# Mutating an antibody against an HxlR-type protein

The target is an HxlR-type helix-turn-helix protein from Chloroflexota bacteria, possibly one domain of a longer chain. The binder is an antibody Fv.

Target sequence: MKLTCPIEKAASFLGAKWTLEIIYFLQEPRRFCELQELLGGINPVTLTQRLKLLEAEGILNREVVPDAQRHVEYELTAKGKDLVAVYQDLSMWVSRWYTEEAH

Starting binder: VH: EVQLQESGPSLVKPSQTLSLTCSVTGDSISGGRWSWIRKFPGNKLEYMGYIRYSGRTFYHPSLKSRISITRDTSKNQYYLQLNSVTTEDTATYYCARLSAGYWGQGTSVTVSS VL: DIVLTQSPATLSVTPGDSVSLSCRASQSVLMNLHWYQQKSHESPRLLIKYAYMRASGIPSRFSGSGSGTDFTLSINSVETEDFGMYFCQQSFSKLVTFGGGTKLEIK

In silico complex, binder last:
């Protein structure tokens, strides 16, 4: 079998729309509806699918808060938090090429 | 509508313990981070710390030896205890849920003999 | 600690002027920079979250920009109710910090 390219592995769980933004906003614990608001009203089926994939990859935890069955919170794992460091380089690249075009 | 309201004494003597209560209505404190922030004379804001539903806390390093943040989820309240106060602890104290932008009205506390 | 430096300390303007307030962070906070307004005898009011997202109910004359270390709050055509203090706040660190504030006052 061919060796899997590291970029291909990353793309397998980061490549879908919304995924980078979901990870970004989960630097703090969030409820599902808070994520929907931050993401400009993402379709709830889509958000559920993204959250399940990220949980399966060990990027985030889903936590049921005691005494509140409808209070589910999402938060990055240590693995997910480590990935946020990549956002520094991504943000710098976007700023270099797109900030002046925003005018 | 989520509302936060601070309550407690407005005057505390040096070396005593400042105790404040934040009462929350319109949402449960069983989720998220619930914070205490203070504003000194001269408009300097200082983050004091938070409590999560699990009881896990974070405290400003300069306050760690004398601060305690606790909660009572059955009353939907959380609390600030600041031990061994001095006149430098004179400030307006706020409870807040920063991620949502919710702040209490603030309570003015003076530490004086 | 992440130090937030706001400038200018005071900005005197006439209603109708457009203004920009600066906040600089001592290290990158990505987009984890938020803006508050505080009028005398009131609680802080969240204006802008995540550098550019207006909070609910905030007029469109308020806008935010920047990322990393340099951030700007812009007020297009200042109204009389806009005078007061403005603070930036970062949430990148568990140790949340605030800027020293900019006072927006009538000229």
């Amino acid at each position: 079998m061919k060796l899997t390219c590291p970029i291909e592995k990353a793309a397998s769980f980061l490549g879908a729309k919304w995924t980078l933004e979901i990870i970004y906003f989960l630097q703090e614990p969030r409820r599902f509806c808070e994520l929907q608001e931050l993401l400009g009203g993402i379709n709830p089926v889509t958000l559920t699918q993204r959250l399940k994939l990220l949980e399966a990859e060990g990027i985030l935890n889903r936590e049921v808060v005691p005494d509140a069955q409808r209070h589910v919170e999402y938060e990055l794992t240590a693995k997910g938090k480590d990935l946020v460091a990549v956002y520094q380089d991504l943000s710098m690249w976007v700023s270099r090429w797109y900030t002046e075009e925003a005018h | 509508e989520v509302q936060l309201q601070e309550s407690g004494p407005s005057l505390v003597k040096p070396s005593q313990t400042l105790s404040l209560t934040c009462s929350v209505t319109g949402d449960s404190i069983s989720g998220g981070r619930w914070s205490w922030i203070r504003k000194f004379p001269g408009n300097k804001l200082e983050y004091m710390g938070y409590i999560r539903y699990s009881g896990r806390t974070f405290y400003h390093p300069s306050l760690k030896s004398r601060i305690s943040i606790t909660r009572d989820t059955s009353k939907n309240q959380y609390y600030l205890q600041l031990n061994s106060v001095t006149t430098e602890d004179t400030a307006t104290y706020y409870c807040a849920r920063l991620s949502a932008g919710y702040w209490g009205q603030g309570t003015s506390v003076t530490v004086s003999s | 600690d992440i130090v937030l430096t706001q400038s200018p300390a005071t900005l005197s303007v006439t209603p109708g002027d457009s203004v920009s307030l600066s906040c600089r962070a001592s290290q990158s906070v990505l987009m984890n920079l938020h803006w508050y307004q505080q009028k005398s005898h009131e609680s802080p009011r969240l204006l802008i979250k995540y550098a550019y997202m207006r909070a609910s109910g905030i007029p469109s004359r308020f806008s935010g920009s920047g990322s990393g270390t340099d951030f700007t709050l812009s007020i297009n055509s200042v109204e009389t109710e806009d005078f007061g203090m403005y603070f930036c706040q970062q949430s990148f660190s568990k140790l949340v910090t605030f800027g020293g504030g900019t006072k927006l006052e009538i000229k």

The site includes helical residues such as Y24, F25, Y87 and Q88, the strand glutamates E63, E73 and E75, and loops spanning Q27 to R31 and V65 to D67. Binder residues are labelled heavy or light and numbered sequentially along each chain; unlabelled residues belong to the target.

Nothing here has been made or tested, so all structures and outcomes are computed. Each round mutates the best design so far, called the reference.

## Round 1: light M31P + Y50F

Would these mutations give a firmer predicted hold?

Prediction: No, a far weaker one, with no reliable pose. In the reference, light M31 hydrogen-bonds through its backbone to Y24, while light Y50 rests against Y24, F25 and L38 and hydrogen-bonds to R30. Proline has no backbone NH and phenylalanine no hydroxyl, so either could cost a bond.

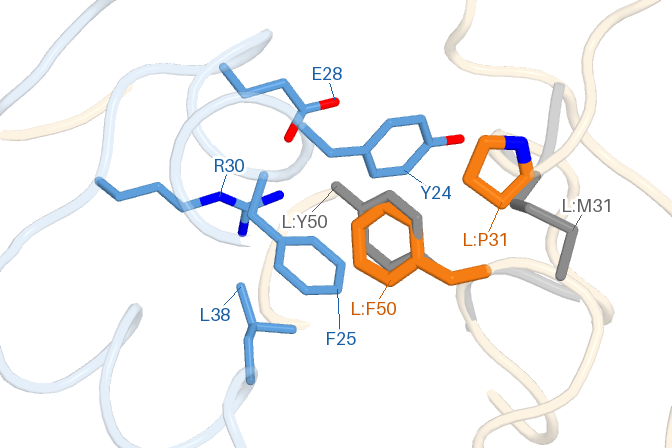
Light M31P + Y50F overlaid on the reference pose near Y24 and R30, with old side chains gray, new ones orange and target residues blue. In every panel, a dashed line is a polar contact in that particular model; the text goes by what most predictions agree on, which may be fewer bonds.

## Round 2: heavy R52Y + light S28L

Is this variant a tighter or looser binder in the model?

Prediction: Much looser, and its placement is uncertain. Tyrosine cannot reproduce the salt bridge from heavy R52 to E75, nor leucine the hydrogen bond from light S28 to Q88. Losing positive charge beside the acidic strands is a plausible cause.

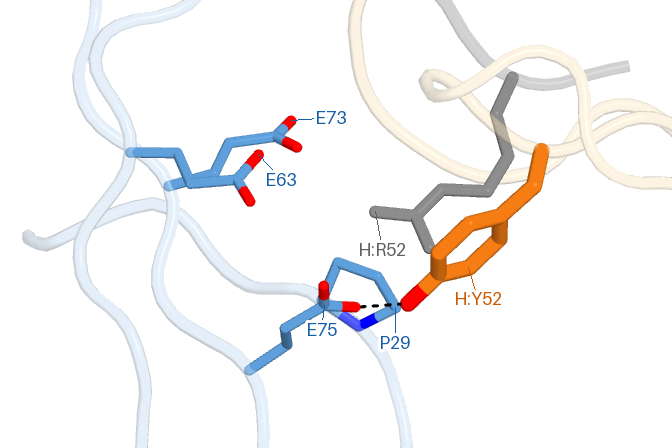
Heavy R52Y with E63, E73 and E75.

## Round 3: light L30A + N32S

Does this pair gain or lose predicted affinity?

Prediction: It loses a great deal, and no dependable pose emerges. In CDR-L1, light L30 nestles among Y24, Y87 and Q88, and light N32 hydrogen-bonds to Y24. Both replacements are shorter and probably fall short of these partners.

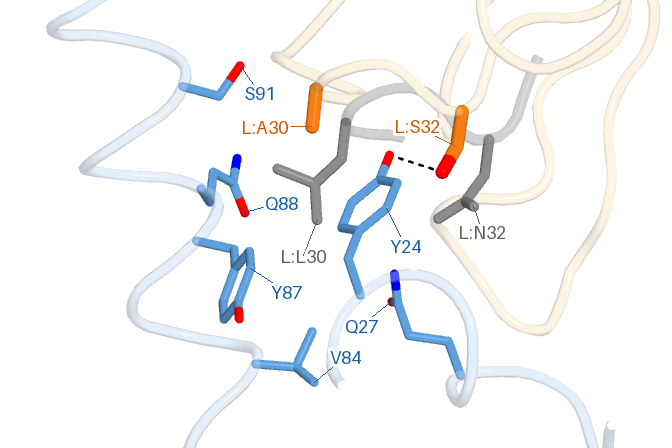
Light L30A + N32S with Y24, Y87 and Q88.

## Round 4: light S28M + L30S

Is modelled binding gained or reduced here?

Prediction: Sharply reduced, with no trustworthy pose. Methionine removes the hydroxyl that light S28 offers Q88. Serine at light 30 again shrinks the leucine, and a small polar group seems a poor match for the rings of Y24 and Y87.

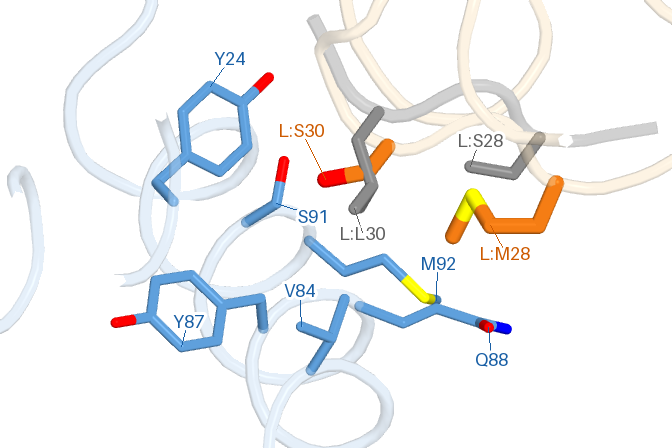
Light S28M + L30S with Y24, Y87, Q88 and M92.

## Round 5: heavy R33Q + R97L + light Y50F

With these changes, is the binder expected to grip more firmly?

Prediction: No, far less firmly, and the pose is unresolved. Heavy R33 only grazes E28 and P29, but heavy R97 forms a salt bridge with E34 that leucine cannot. Light Y50 also loses its hydroxyl again, so the cause is unclear.

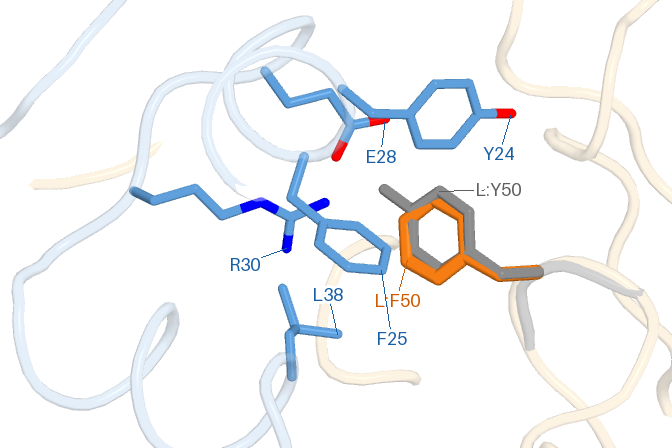
Light Y50F overlaid on the reference pose near Y24, F25 and R30.

## Round 6: heavy S30I + Y53H + light M31V

Is the predicted complex tighter or looser?

Prediction: Neither; it roughly matches the reference, which stays. Heavy I30 packs against V65, P66 and D67, a loop the serine only brushed. Heavy H53 keeps the tyrosine's hydrogen bond to E63 but not its packing, and light V31 preserves methionine's contacts with Y24. Light S67 loses its bond to S95, so gains and losses may cancel.

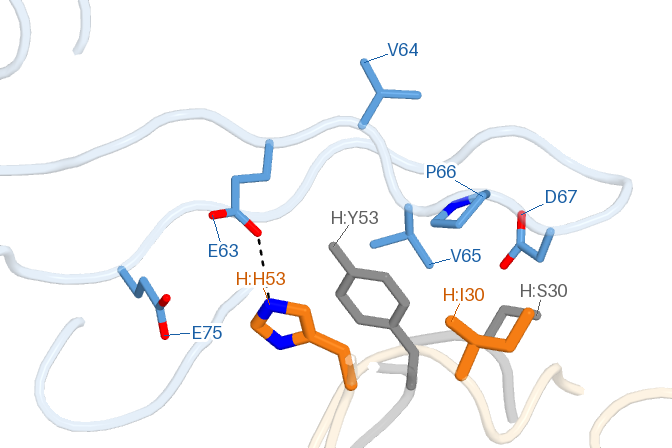
Heavy S30I + Y53H with E63, V65, P66 and D67.

## Round 7: heavy D27E + G31I + R33L

Does computed affinity rise or fall with these CDR-H1 mutations?

Prediction: It falls steeply, leaving no credible pose. Glutamate keeps the charge that pairs heavy D27 with R31, but lengthens the side chain. Heavy G31 and heavy R33 make only glancing contact, so the old contacts explain little; isoleucine might strain a loop that needs glycine.

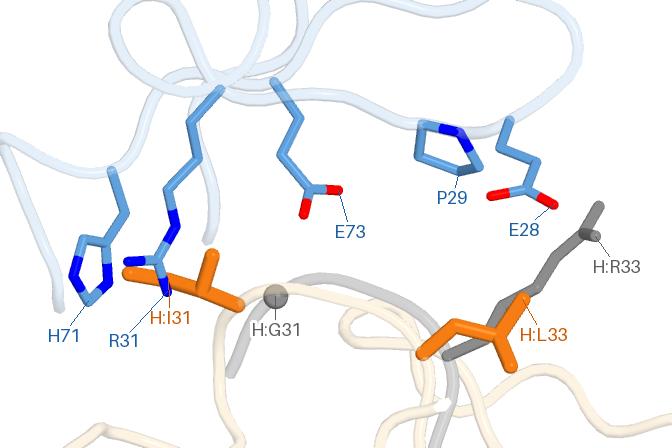
Heavy G31I + R33L overlaid on the reference pose near E28, P29 and E73.

## Round 8: heavy S30T + light Y50N

Does this pair add to predicted binding or reduce it?

Prediction: It reduces it greatly, and the binder has no settled position. Heavy 30, near V65 and P66, has already accepted isoleucine in round 6. Suspicion therefore falls on light Y50N, which removes the ring lying against Y24, F25 and L38.

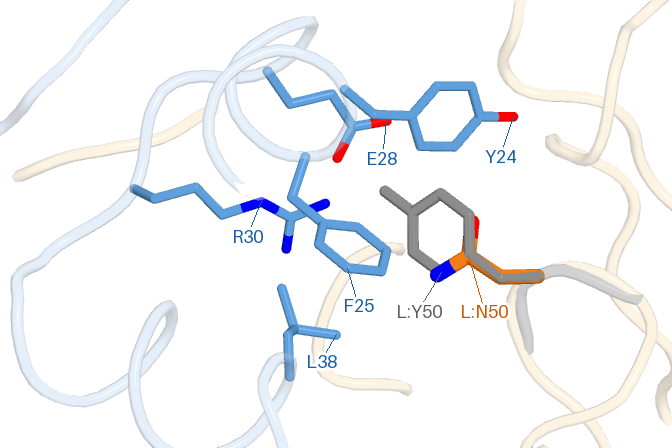
Light Y50N overlaid on the reference pose near Y24, F25 and L38.

## Round 9: light S28R + L30I

Would this variant hold on more firmly in the model?

Prediction: Yes, and it becomes the reference. Light R28 trades serine's hydrogen bond for packing on Q88 and a salt bridge to D89. Light I30 keeps leucine's hydrophobic bulk against Y24, Y87 and Q88. Elsewhere, heavy R52 adds contacts with P29 and E73, and light N32 bonds to Q27, suggesting that the whole interface settles differently.

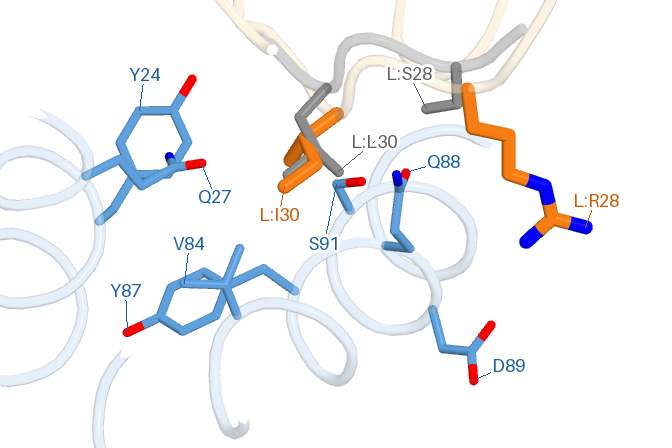
Light S28R + L30I with Y24, Y87, Q88 and D89.

## Round 10: heavy Y53L + S54K + S99A

Should we expect a tighter or looser binder?

Prediction: Tighter, and these mutations carry forward. In CDR-H2, heavy L53 gives up tyrosine's hydrogen bond to E63 but packs on E63 and V65. Heavy K54 forms a salt bridge with E63 where serine had no stable contact, plausibly suiting this acidic patch. Heavy A99, like the serine, only skims E28 and R30. The gain comes even though light R28 leaves D89.

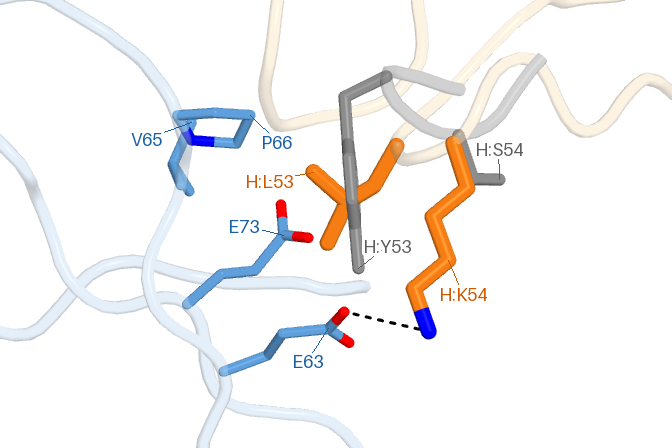
Heavy Y53L + S54K near E63 and V65, with the old binder overlaid on the new pose.

## Round 11: heavy A99S + light R28I

Is predicted affinity gained or lost?

Prediction: Neither; it is about the same, and the reference stands. Light I28 keeps arginine's packing on M92 but drops its hydrogen bonding to Q88. New packing by light I30 on S91 and light F92 on Q88 may compensate. Heavy 99 stays peripheral.

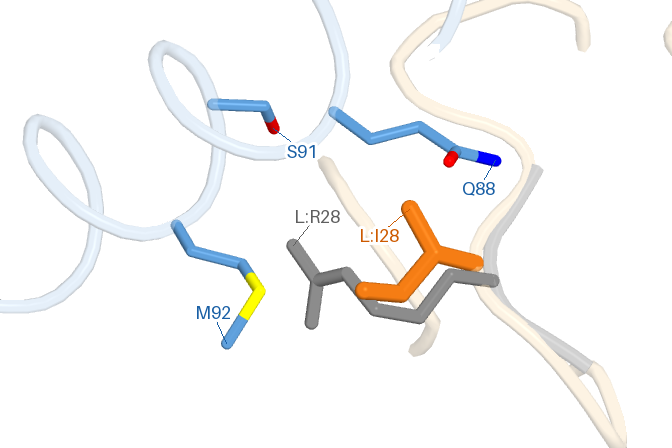
Light R28I with Q88, S91 and M92.

## Round 12: heavy L53M + R97F + light Y50R

Is computed binding strengthened or weakened?

Prediction: Greatly weakened, with no convincing pose. Methionine is a mild change beside E63 and V65, but heavy R97F removes the charge paired with E34. Light Y50R swaps an aromatic ring for a positive charge near R30, inviting repulsion. Either could be responsible.

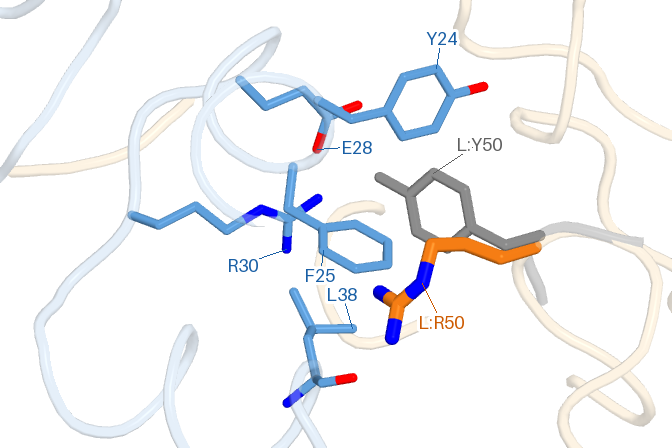
Light Y50R overlaid on the reference pose near F25, R30 and L38.

## Round 13: heavy S28H + light R28S

Would these substitutions firm up the predicted grip?

Prediction: No, it is about as firm, so the reference is kept. Heavy H28 exchanges serine's packing on D67 for a backbone hydrogen bond to R31. Light S28 still bonds to Q88 but misses M92. Together with round 11, this suggests light 28 does not need arginine.

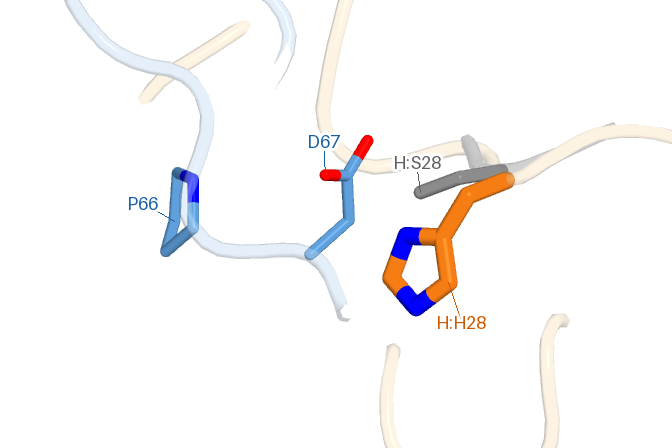
Heavy S28H with P66 and D67.

## Round 14: heavy A99S + light I30F

Does the model make this variant tighter or looser?

Prediction: Much looser. Light F30 packs on A85, abandoning isoleucine's place among Y24, Y87 and Q88. Backbone bonds from light R28 to Q88 and light N32 to Y24 also disappear. Heavy A99S remains peripheral and was tolerated in round 11, so an oversized phenylalanine is the likelier cause.

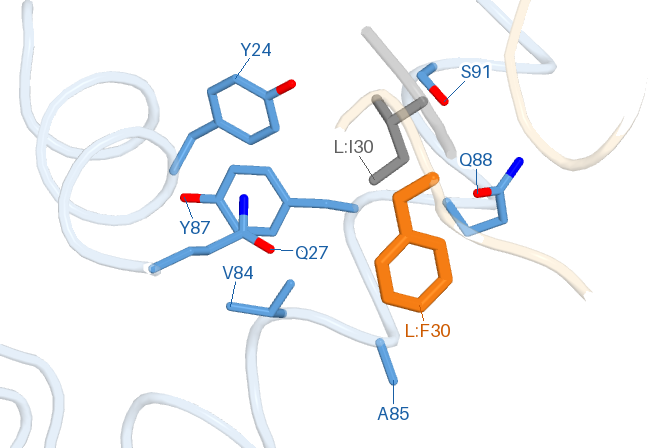
Light I30F with Y24, A85, Y87 and Q88.

## Round 15: heavy G32V + A100L

Does this pair gain or lose modelled affinity?

Prediction: It gains, becoming the new reference. Heavy V32 keeps glycine's backbone hydrogen bond to E73 and adds packing on R30. In CDR-H3, heavy L100 reaches E34, which alanine did not steadily touch. Both probably fill space along the carbon stems of charged side chains, outweighing a new like-charge approach of heavy D27 to E34.

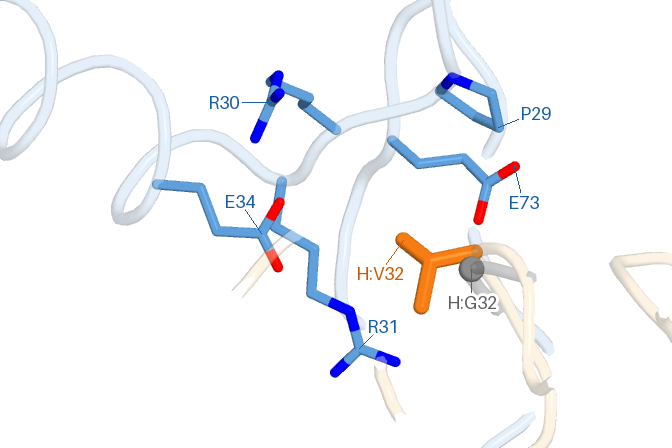
Heavy G32V with P29, R30 and E73.

## Round 16: heavy L53Y + K54S + light I30L

Is predicted binding gained or reduced by restoring these starting residues?

Prediction: Reduced, so the reference stays. Heavy Y53 packs on V65 and H71, losing leucine's contacts with E63 and E73. Heavy K54 only grazes E63 by now, as does the serine. Light L30 retains its packing but lacks isoleucine's backbone bond to Q88, and the salt bridge from heavy D27 to R31 breaks. No single reversion can be blamed.

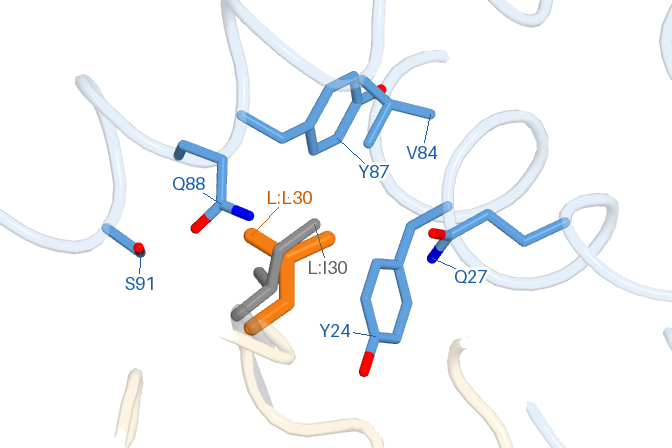
Light I30L with Y24, Y87 and Q88.

## The resulting design

The round 15 design is the best overall, with a confidently modelled interface and far better predicted binding than the start. It carries heavy G32V + Y53L + S54K + S99A + A100L and light S28R + L30I.

Final binder: VH: EVQLQESGPSLVKPSQTLSLTCSVTGDSISGVRWSWIRKFPGNKLEYMGYIRLKGRTFYHPSLKSRISITRDTSKNQYYLQLNSVTTEDTATYYCARLALGYWGQGTSVTVSS VL: DIVLTQSPATLSVTPGDSVSLSCRASQRVIMNLHWYQQKSHESPRLLIKYAYMRASGIPSRFSGSGSGTDFTLSINSVETEDFGMYFCQQSFSKLVTFGGGTKLEIK

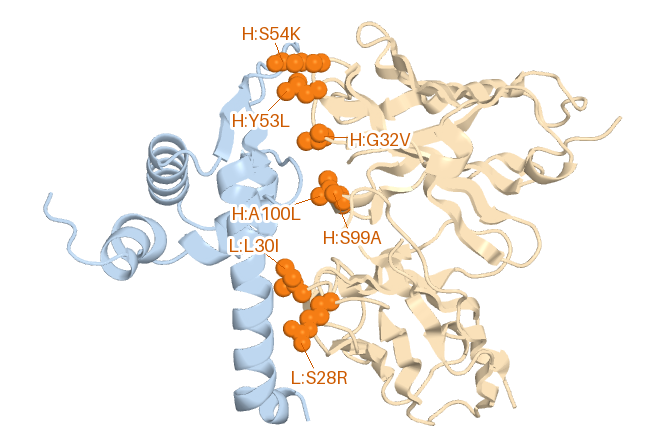
The final complex, with the target pale blue, the binder pale orange and the changed side chains as orange spheres.

## What this target wants

On the light chain, the predictions favor a medium, branched hydrophobic residue at position 30, preferably isoleucine, against Y24, Y87 and Q88. They also favor light N32 bonding to Y24 and Q27, and light Y50 offering a ring to Y24 and F25 and a hydroxyl to R30. Light 28 is more forgiving.

On the heavy chain, they favor complementary charges: heavy R52 for E73 and E75, heavy R97 for E34, and heavy D27 for R31. Aliphatic side chains at heavy 32, 53 and 100 add packing around those pairs.

The predictions argue against very small or aromatic residues at light 30, proline at light 31, replacing light Y50, and neutralizing heavy R52 or heavy R97. Since the mutations always come in groups, each of these preferences is an inference.